A cysteine at the head of a Cys-Pro-Leu-Cys motif was the landmark of this site, on an archaeal thioredoxin-like fold domain-containing protein. The binder was a nanobody, numbered sequentially along its chain rather than by an antibody scheme.

Target: MHNAKISSHRLPHVPHRLELFISNCPLCRKTRAMIELGKCAGCSFTIHDLSKNFYAVEELVKKYQIRSVPTLIIDGKIKIEGVPTFTFICDENLYRILEEKYAFNP

Starting nanobody: QVQLVESGGGSAQPGGSLRLSCAVSGSNFRVDFMGWFRQAPGKQRELVARIIRDGGSTNYADSVKGRFTISRDNGWNTVYLQSNSLKPEDSAVYYCNVLALLPPTDIVRLYWGQGTQVTVSS

Structure prediction before any mutation:
């Protein structure tokens, strides 16, 4: 009963910044599709293709210590390597769980 | 397990040349790209050159265009950097890197060599 604001039709959405590092690989395409389907409208989603955006991507690869693709960076502080093993449906509980499990220090 | 072994580093005079090689040892891997990075003391690591398997395109840092040429063998087991018209500012540790899939995993991973020193006299 005390969680009535969970049912609010005007829930404030905290925008999240999603950055997906990819190459031309089947797992990268699968991960991209998964995130596109599950992301919130208010979240940004940026693709960093290691085979295309040469200079900008290298700086980010160094900053986030990208070791494999696909890799998803959320808000510059959560790093998920490989195809997510969880259902990507954008809600605040998901991001809390992801921060607990996948936090990193760039 | 994949190992990258760089060779061909050493000392050169300004205007000289060196040919760097990076052999990728391991079985049954599939390369997406190969490249060369360098890091001088007190500086950030920078991309020098990259060759991409899909389409075969190459990318070069502006500081090396026209002087350095990246190439690879037919099997994508060795990447080369022909470094001509060397300048003192080219002095650095040069690292090869490779983005590749190594079965049985489905993970495409970045691999880095241990580096080879290039020193160009001032």
């Amino acid at each position: 009963m005390h969680n009535a604001k969970i049912s609010s039709h005007r829930l404030p959405h905290v925008p999240h910044r999603l950055e997906l590092f990819i190459s031309n690989c089947p797992l990268c395409r699968k991960t991209r599709a998964m995130i596109e389907l599950g992301k919130c409208a208010g979240c940004s989603f940026t693709i960093h293709d290691l085979s295309k955006n040469f200079y900008a991507v290298e700086e980010l690869v160094k900053k986030y210590q990208i070791r494999s693709v696909p890799t998803l960076i959320i808000d510059g502080k959560i790093k998920i390597e490989g195809v997510p093993t969880f259902t990507f449906i954008c809600d605040e509980n998901l991001y809390r769980i992801l921060e607990e499990k996948y936090a990193f220090n760039p | 397990q994949v190992q990258l072994v760089e060779s061909g580093g050493g000392s050169a005079q300004p205007g000289g040349s060196l040919r760097l090689s990076c052999a990728v040892s391991g079985s049954n891997f599939r390369v997406d790209f190969m490249g060369w990075f360098r890091q001088a003391p007190g500086k950030q690591r920078e991309l020098v050159a990259r060759i991409i398997r899909d389409g075969g395109s190459t990318n070069y840092a502006d500081s090396v265009k026209g002087r350095f040429t990246i190439s690879r063998d037919n099997g994508w087991n060795t990447v080369y950097l022909q470094s001509n018209s060397l300048k003192p500012e080219d002095s650095a540790v040069y690292y090869c890197n490779v983005l590749a899939l190594l079965p049985p995993t489905d993970i495409v991973r970045l691999y880095w060599g241990q580096g080879t020193q290039v020193t160009v006299s001032s």

All structures and binding effects here were calculated, and only experiments could confirm them.

At the start, CDR3 lay along the target's Cys25, Leu27, Arg67 and Val69. CDR1 and CDR2 met Ser23, Asn24, Leu50, Ser51 and Phe54, while the framework reached Tyr55, Glu58 and Lys62. Each mutant was compared with the reference, meaning the best design so far.

## Mutant 1

F33S with L110G was predicted to weaken binding greatly. Phe33 in CDR1 had rested on the target's Leu50, while Leu110 in CDR3 lay against Arg67 and shared a backbone hydrogen bond with it. No reliable pose emerged. Both edits stripped away hydrophobic surface, and glycine may also have loosened the backbone.

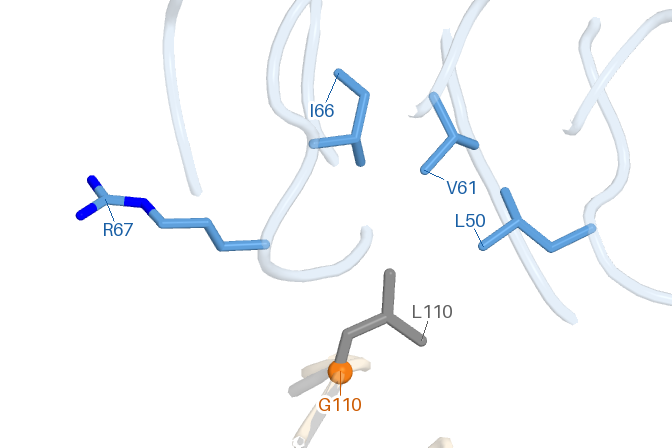
L110G laid onto the earlier pose near Ile66 and Arg67, with the old side chain gray, the new orange and target residues blue. In every panel, a dashed line is a polar contact in that particular model; the description keeps to bonds found in a majority of the models.

## Mutant 2

F33Y plus D106L gave a far poorer predicted binder. One edit added a hydroxyl to the ring touching the target's Leu50, and the other removed the charge from a CDR3 residue touching Leu27. Leucine against leucine sounded reasonable, but the docking became uncertain, and neither edit could be blamed separately.

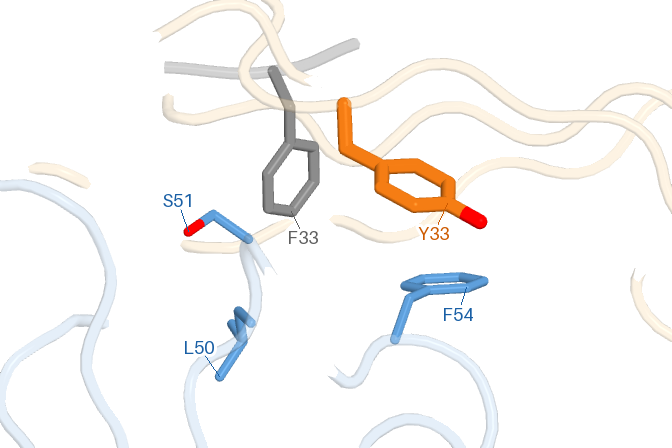
F33Y beside the target's Leu50, Ser51 and Phe54.

## Mutant 3

I52G and N59L, both in CDR2, were far inferior by the score. Ile52 had leaned on the target's Ser51, and Asn59 on Phe54. The mutant lacked a trustworthy pose, so whether leucine suited that aromatic ring stayed unknown. Removing the isoleucine side chain may have left a gap.

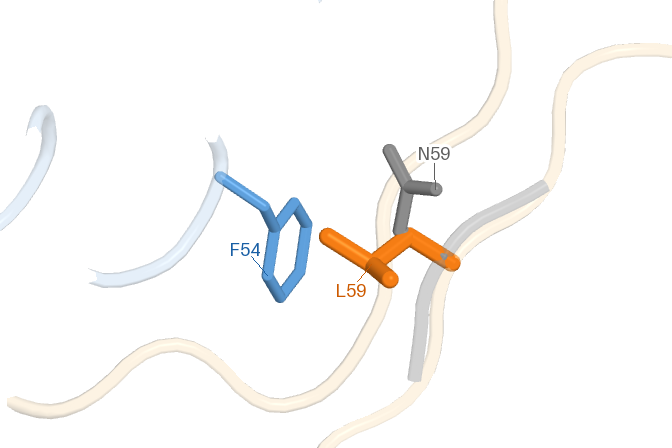
N59L laid onto the earlier pose beside the target's Phe54.

## Mutant 4

With L99I and V108D, predicted binding fell sharply. Both original CDR3 residues had touched the target's Val69, with Val108 also contacting Cys25 and hydrogen bonding to Val69 through the backbone. The complex could no longer be placed confidently. A carboxylate in these nonpolar surroundings was a plausible cost, as was isoleucine's different branching.

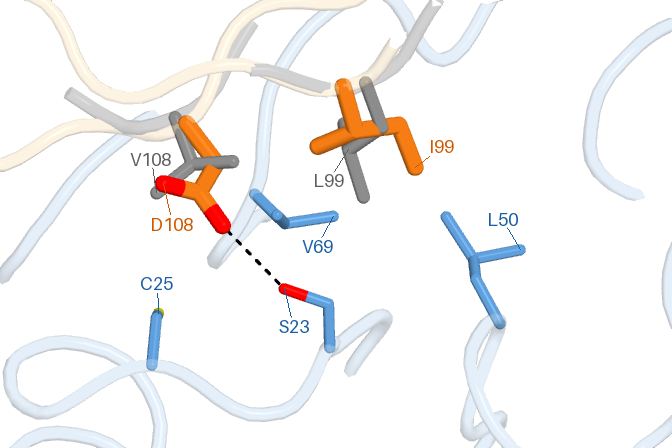
V108D and L99I near the target's Cys25, Leu50 and Val69.

## Mutant 5

V108A with R109K was predicted to strengthen binding, and this mutant became the reference. Ala108 gave up valine's packing against the target's Cys25 and Val69 but kept the backbone hydrogen bond. Lys109, like the arginine, only grazed Arg67 and Ser68. A smaller residue may have eased the backbone pairing, although the edits were not separated.

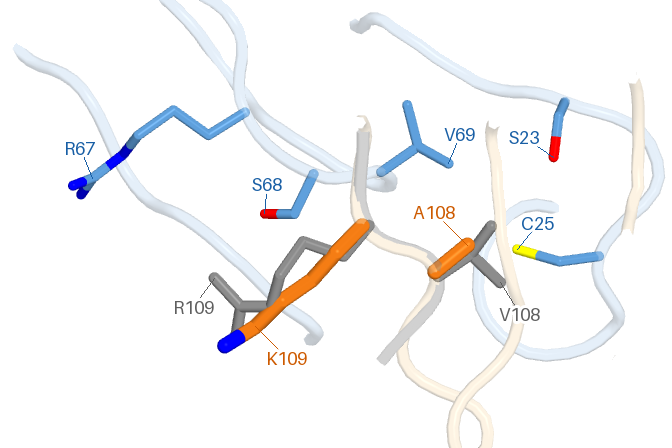
V108A and R109K near the target's Cys25, Arg67, Ser68 and Val69.

## Mutant 6

A108S alone produced a better predicted binder and was carried forward. Serine retained the backbone hydrogen bond to the target's Val69 and added no new contact, so the contacts did not explain the gain. Position 108 seemed to suit a small, uncharged residue.

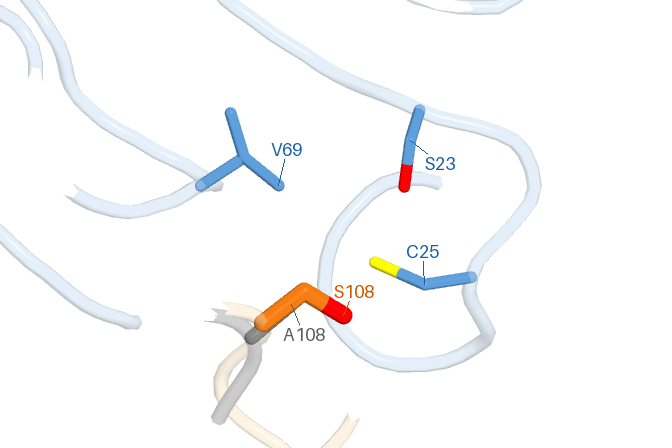
A108S beside the target's Ser23, Cys25 and Val69.

## Mutant 7

L99F and D106G together scored far below the reference. Leu99 had sat against the target's Val69 and Asp106 against Leu27, and the mutant had no dependable pose. The larger ring could have crowded the interface, or glycine could have made CDR3 too flexible.

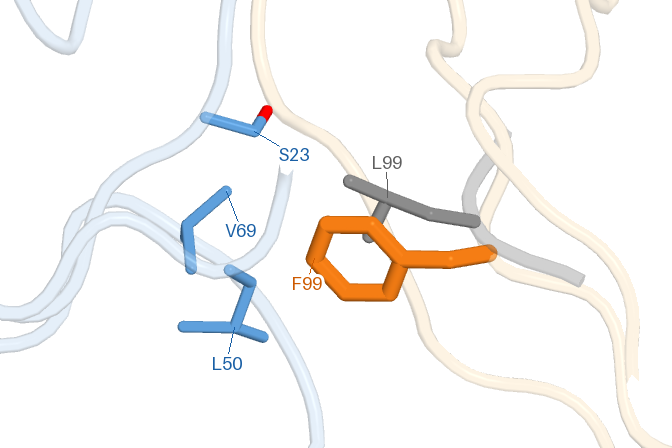
L99F near the target's Ser23, Leu50 and Val69.

## Mutant 8

Pairing D32Y with I107L was predicted to weaken binding substantially. In CDR1, Asp32 by now only brushed the target's Ser23 and Asn24, whereas Tyr32 packed against Asn24 and Cys25. In CDR3, Leu107 settled on Ser68, replacing isoleucine's faint contacts with Leu27, Ser68, Val69 and Gly82. These closer contacts did not account for the loss.

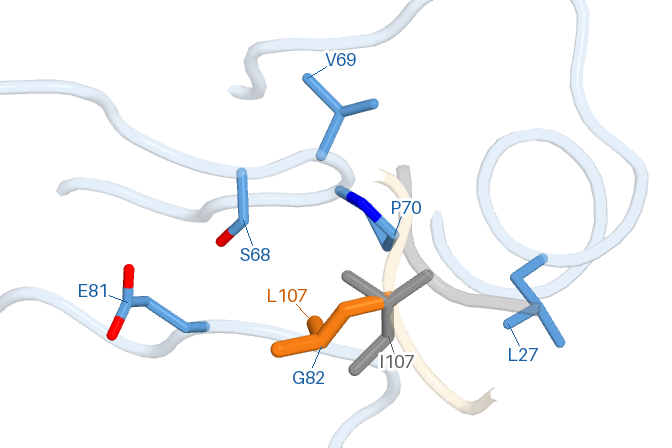
I107L near the target's Leu27, Ser68, Val69 and Gly82.

## Mutant 9

D32E left predicted binding essentially unchanged, and Asp32 stayed. The longer acid reached the target's Ser23 to form a hydrogen bond, but the binder's Leu99 lost its packing on Val69. The gain and loss may have cancelled.

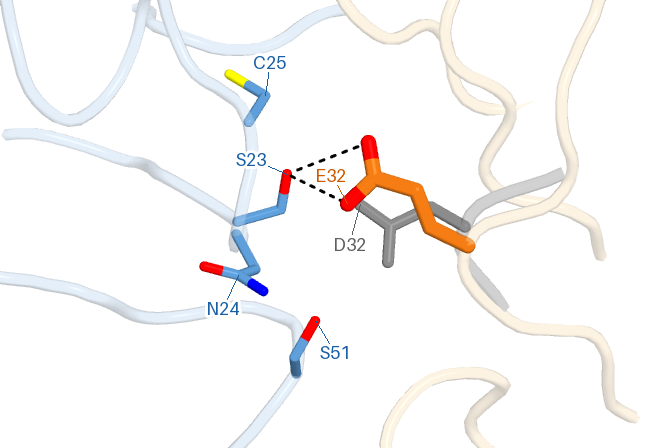
D32E beside the target's Ser23, Asn24 and Cys25.

## Mutant 10

Combining D32Y and L99F made a much poorer predicted binder. Aromatic rings replaced both the aspartate near the target's Ser23 and Asn24 and the leucine on Val69, and no convincing pose remained. Excess bulk was a possible cause, but neither edit was isolated here.

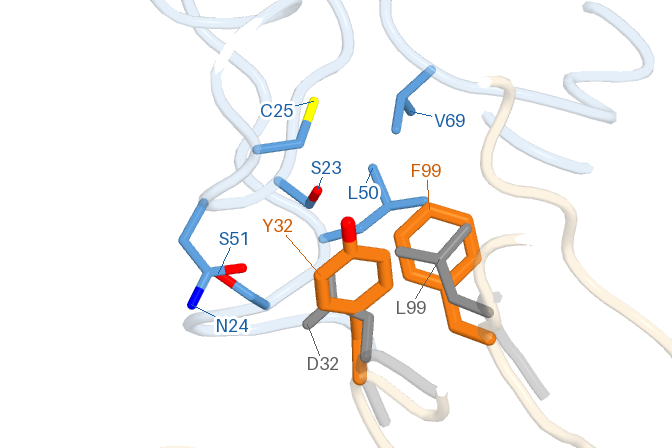
L99F and D32Y near the target's Asn24, Cys25, Leu50 and Val69.

## Mutant 11

I52N with I107L was inferior by the score. The more polar Asn52 scarcely reached the target's Ser51, where isoleucine had packed. Leu107 contacted Ser68 and Gly82, but neighbouring Asp106 came off Leu27. Either lost contact could have outweighed the new packing.

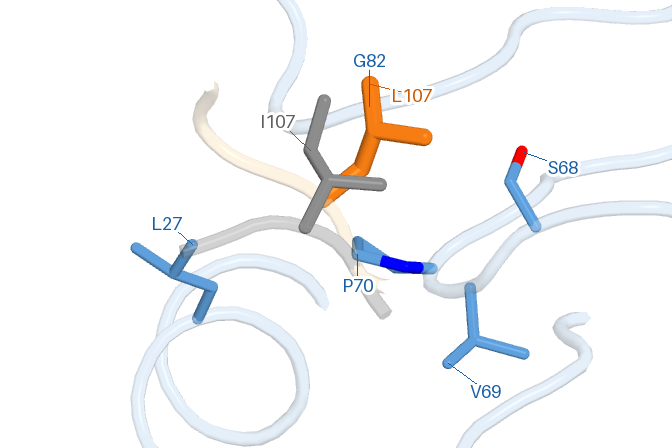
I107L beside the target's Leu27, Ser68 and Gly82.

## Mutant 12

D32Y on its own was predicted to weaken binding severely. Aspartate's light touch on the target's Ser23 and Asn24 gave way to an unresolved pose. In this background the tyrosine was enough to cause a large loss, though the contacts offered no reason.

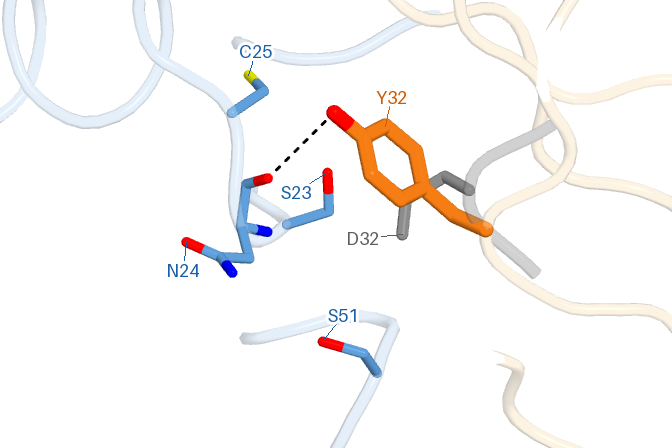
D32Y near the target's Ser23, Asn24 and Cys25.

## Mutant 13

D32Y with L101Y was superior by the score and became the reference. Tyr32 lay against the target's Asn24 and Cys25, and Tyr101 in CDR3 reached Leu27, where Leu101 had made no lasting contact. The binder's Asp106 left Leu27 and formed a backbone hydrogen bond with Val83. Its Ile107 gained packing on Ser68, and framework Leu47 on Glu58.

Since D32Y alone had fared badly, L101Y made the difference, perhaps by covering Leu27 and letting CDR3 resettle. Whether Tyr32 itself helped was unknown, because L101Y was never tried alone.

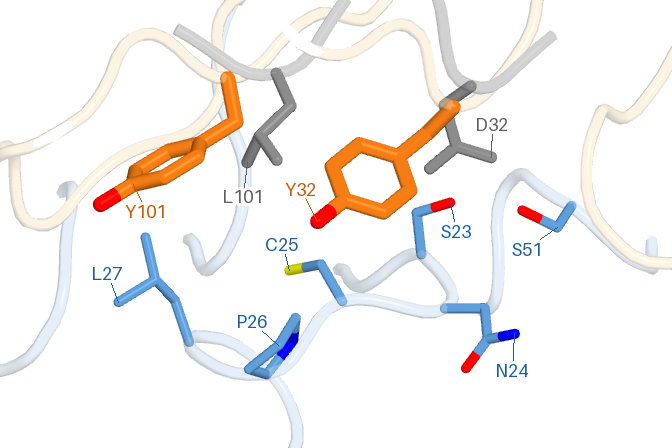
D32Y and L101Y near the target's Asn24, Cys25, Pro26 and Leu27.

## Mutant 14

Y101R plus D106E lowered predicted binding. Arg101 made no steady contact in place of tyrosine's packing on the target's Leu27. Glu106 lay on Leu27 instead, without aspartate's packing and backbone bond at Val83, and the binder's Ile107 slipped off Ser68. A flexible, charged side chain was probably a poor substitute for a ring against leucine.

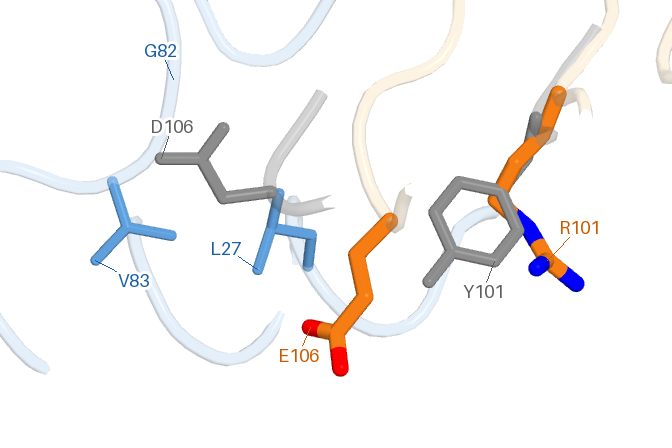
D106E and Y101R near the target's Leu27, Gly82 and Val83.

## Mutant 15

The single edit Y101V yielded a poorer predicted binder. Valine did not hold on to the target's Leu27. The binder's Asp106 returned there and lost its backbone bond to Val83, while Ile107 lost Ser68. This suggested that hydrophobicity alone was insufficient at position 101, and that the ring's reach supported the neighbouring CDR3 contacts.

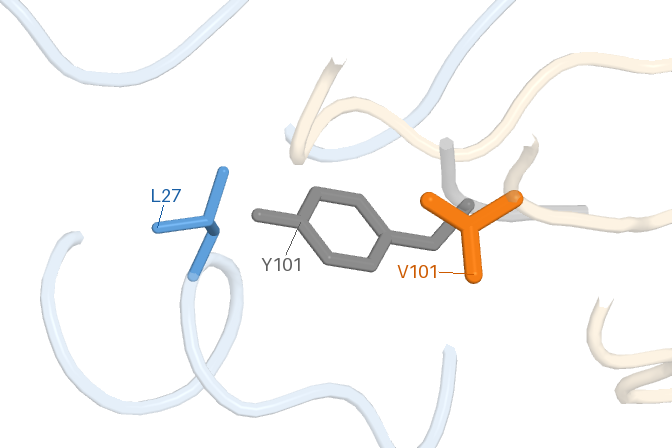
Y101V beside the target's Leu27.

## Mutant 16

F33Y with R50S was predicted to weaken binding by a wide margin. The binder's Phe33 had packed on the target's Leu50, and its Arg50 in CDR2 had hydrogen bonded to that leucine's backbone and formed a salt bridge with Glu58. No credible pose was found. Serine was presumably too short for either interaction, though the added hydroxyl at 33 may also have mattered.

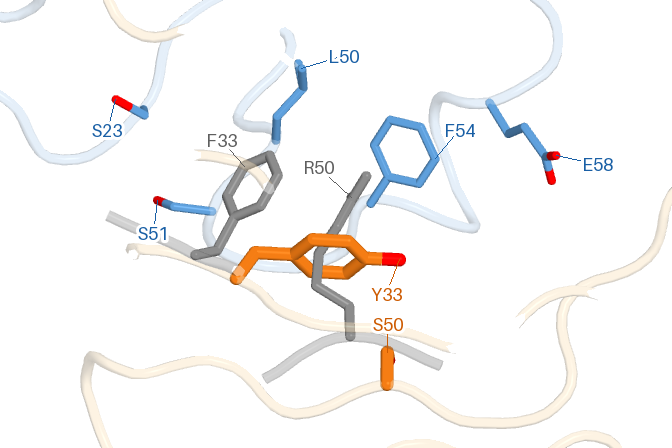
F33Y and R50S near the target's Leu50, Phe54 and Glu58.

## The design and its target

The best design was mutant 13, carrying D32Y, L101Y, V108S and R109K. It was a far better predicted binder than the start, with a moderately confident interface.

Final nanobody: QVQLVESGGGSAQPGGSLRLSCAVSGSNFRVYFMGWFRQAPGKQRELVARIIRDGGSTNYADSVKGRFTISRDNGWNTVYLQSNSLKPEDSAVYYCNVLAYLPPTDISKLYWGQGTQVTVSS

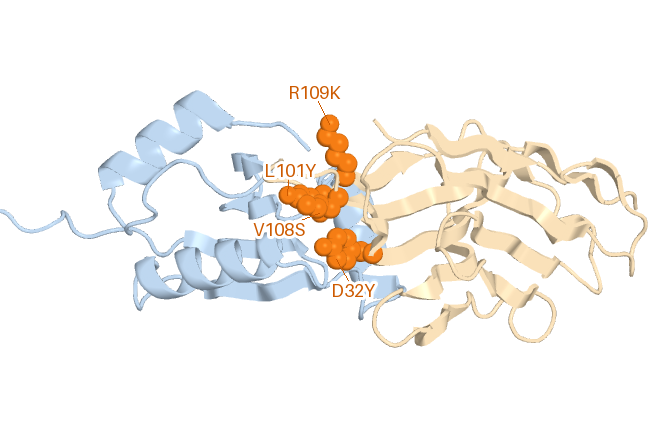
The final complex, with the target pale blue, the binder pale orange and side chains changed from the start as orange spheres.

The predictions favored a CDR3 that paired its backbone with the target's loops: Asp106 with Val83, Ser108 with Val69 and Leu110 with Arg67. Position 108 did best with a small, uncharged side chain. Position 101 favored an aromatic ring on the target's Leu27 over leucine, valine or, in a paired edit, arginine. Tyr32 on the target's Asn24 and Cys25 scored well only alongside Tyr101.

The predictions also favored keeping the binder's hydrophobic Phe33 on Leu50, Ile52 on Ser51, Leu99 on Val69 and Ile107 on Ser68, Glu81 and Gly82, along with its long, positive Arg50 at Glu58. That evidence was less direct, since these positions were only changed in pairs. The edits to avoid, with the same caveat, were those that shortened these anchors, swapped Phe33 for tyrosine, enlarged Leu99, put glycine at 106 or 110, or placed an acid at 108.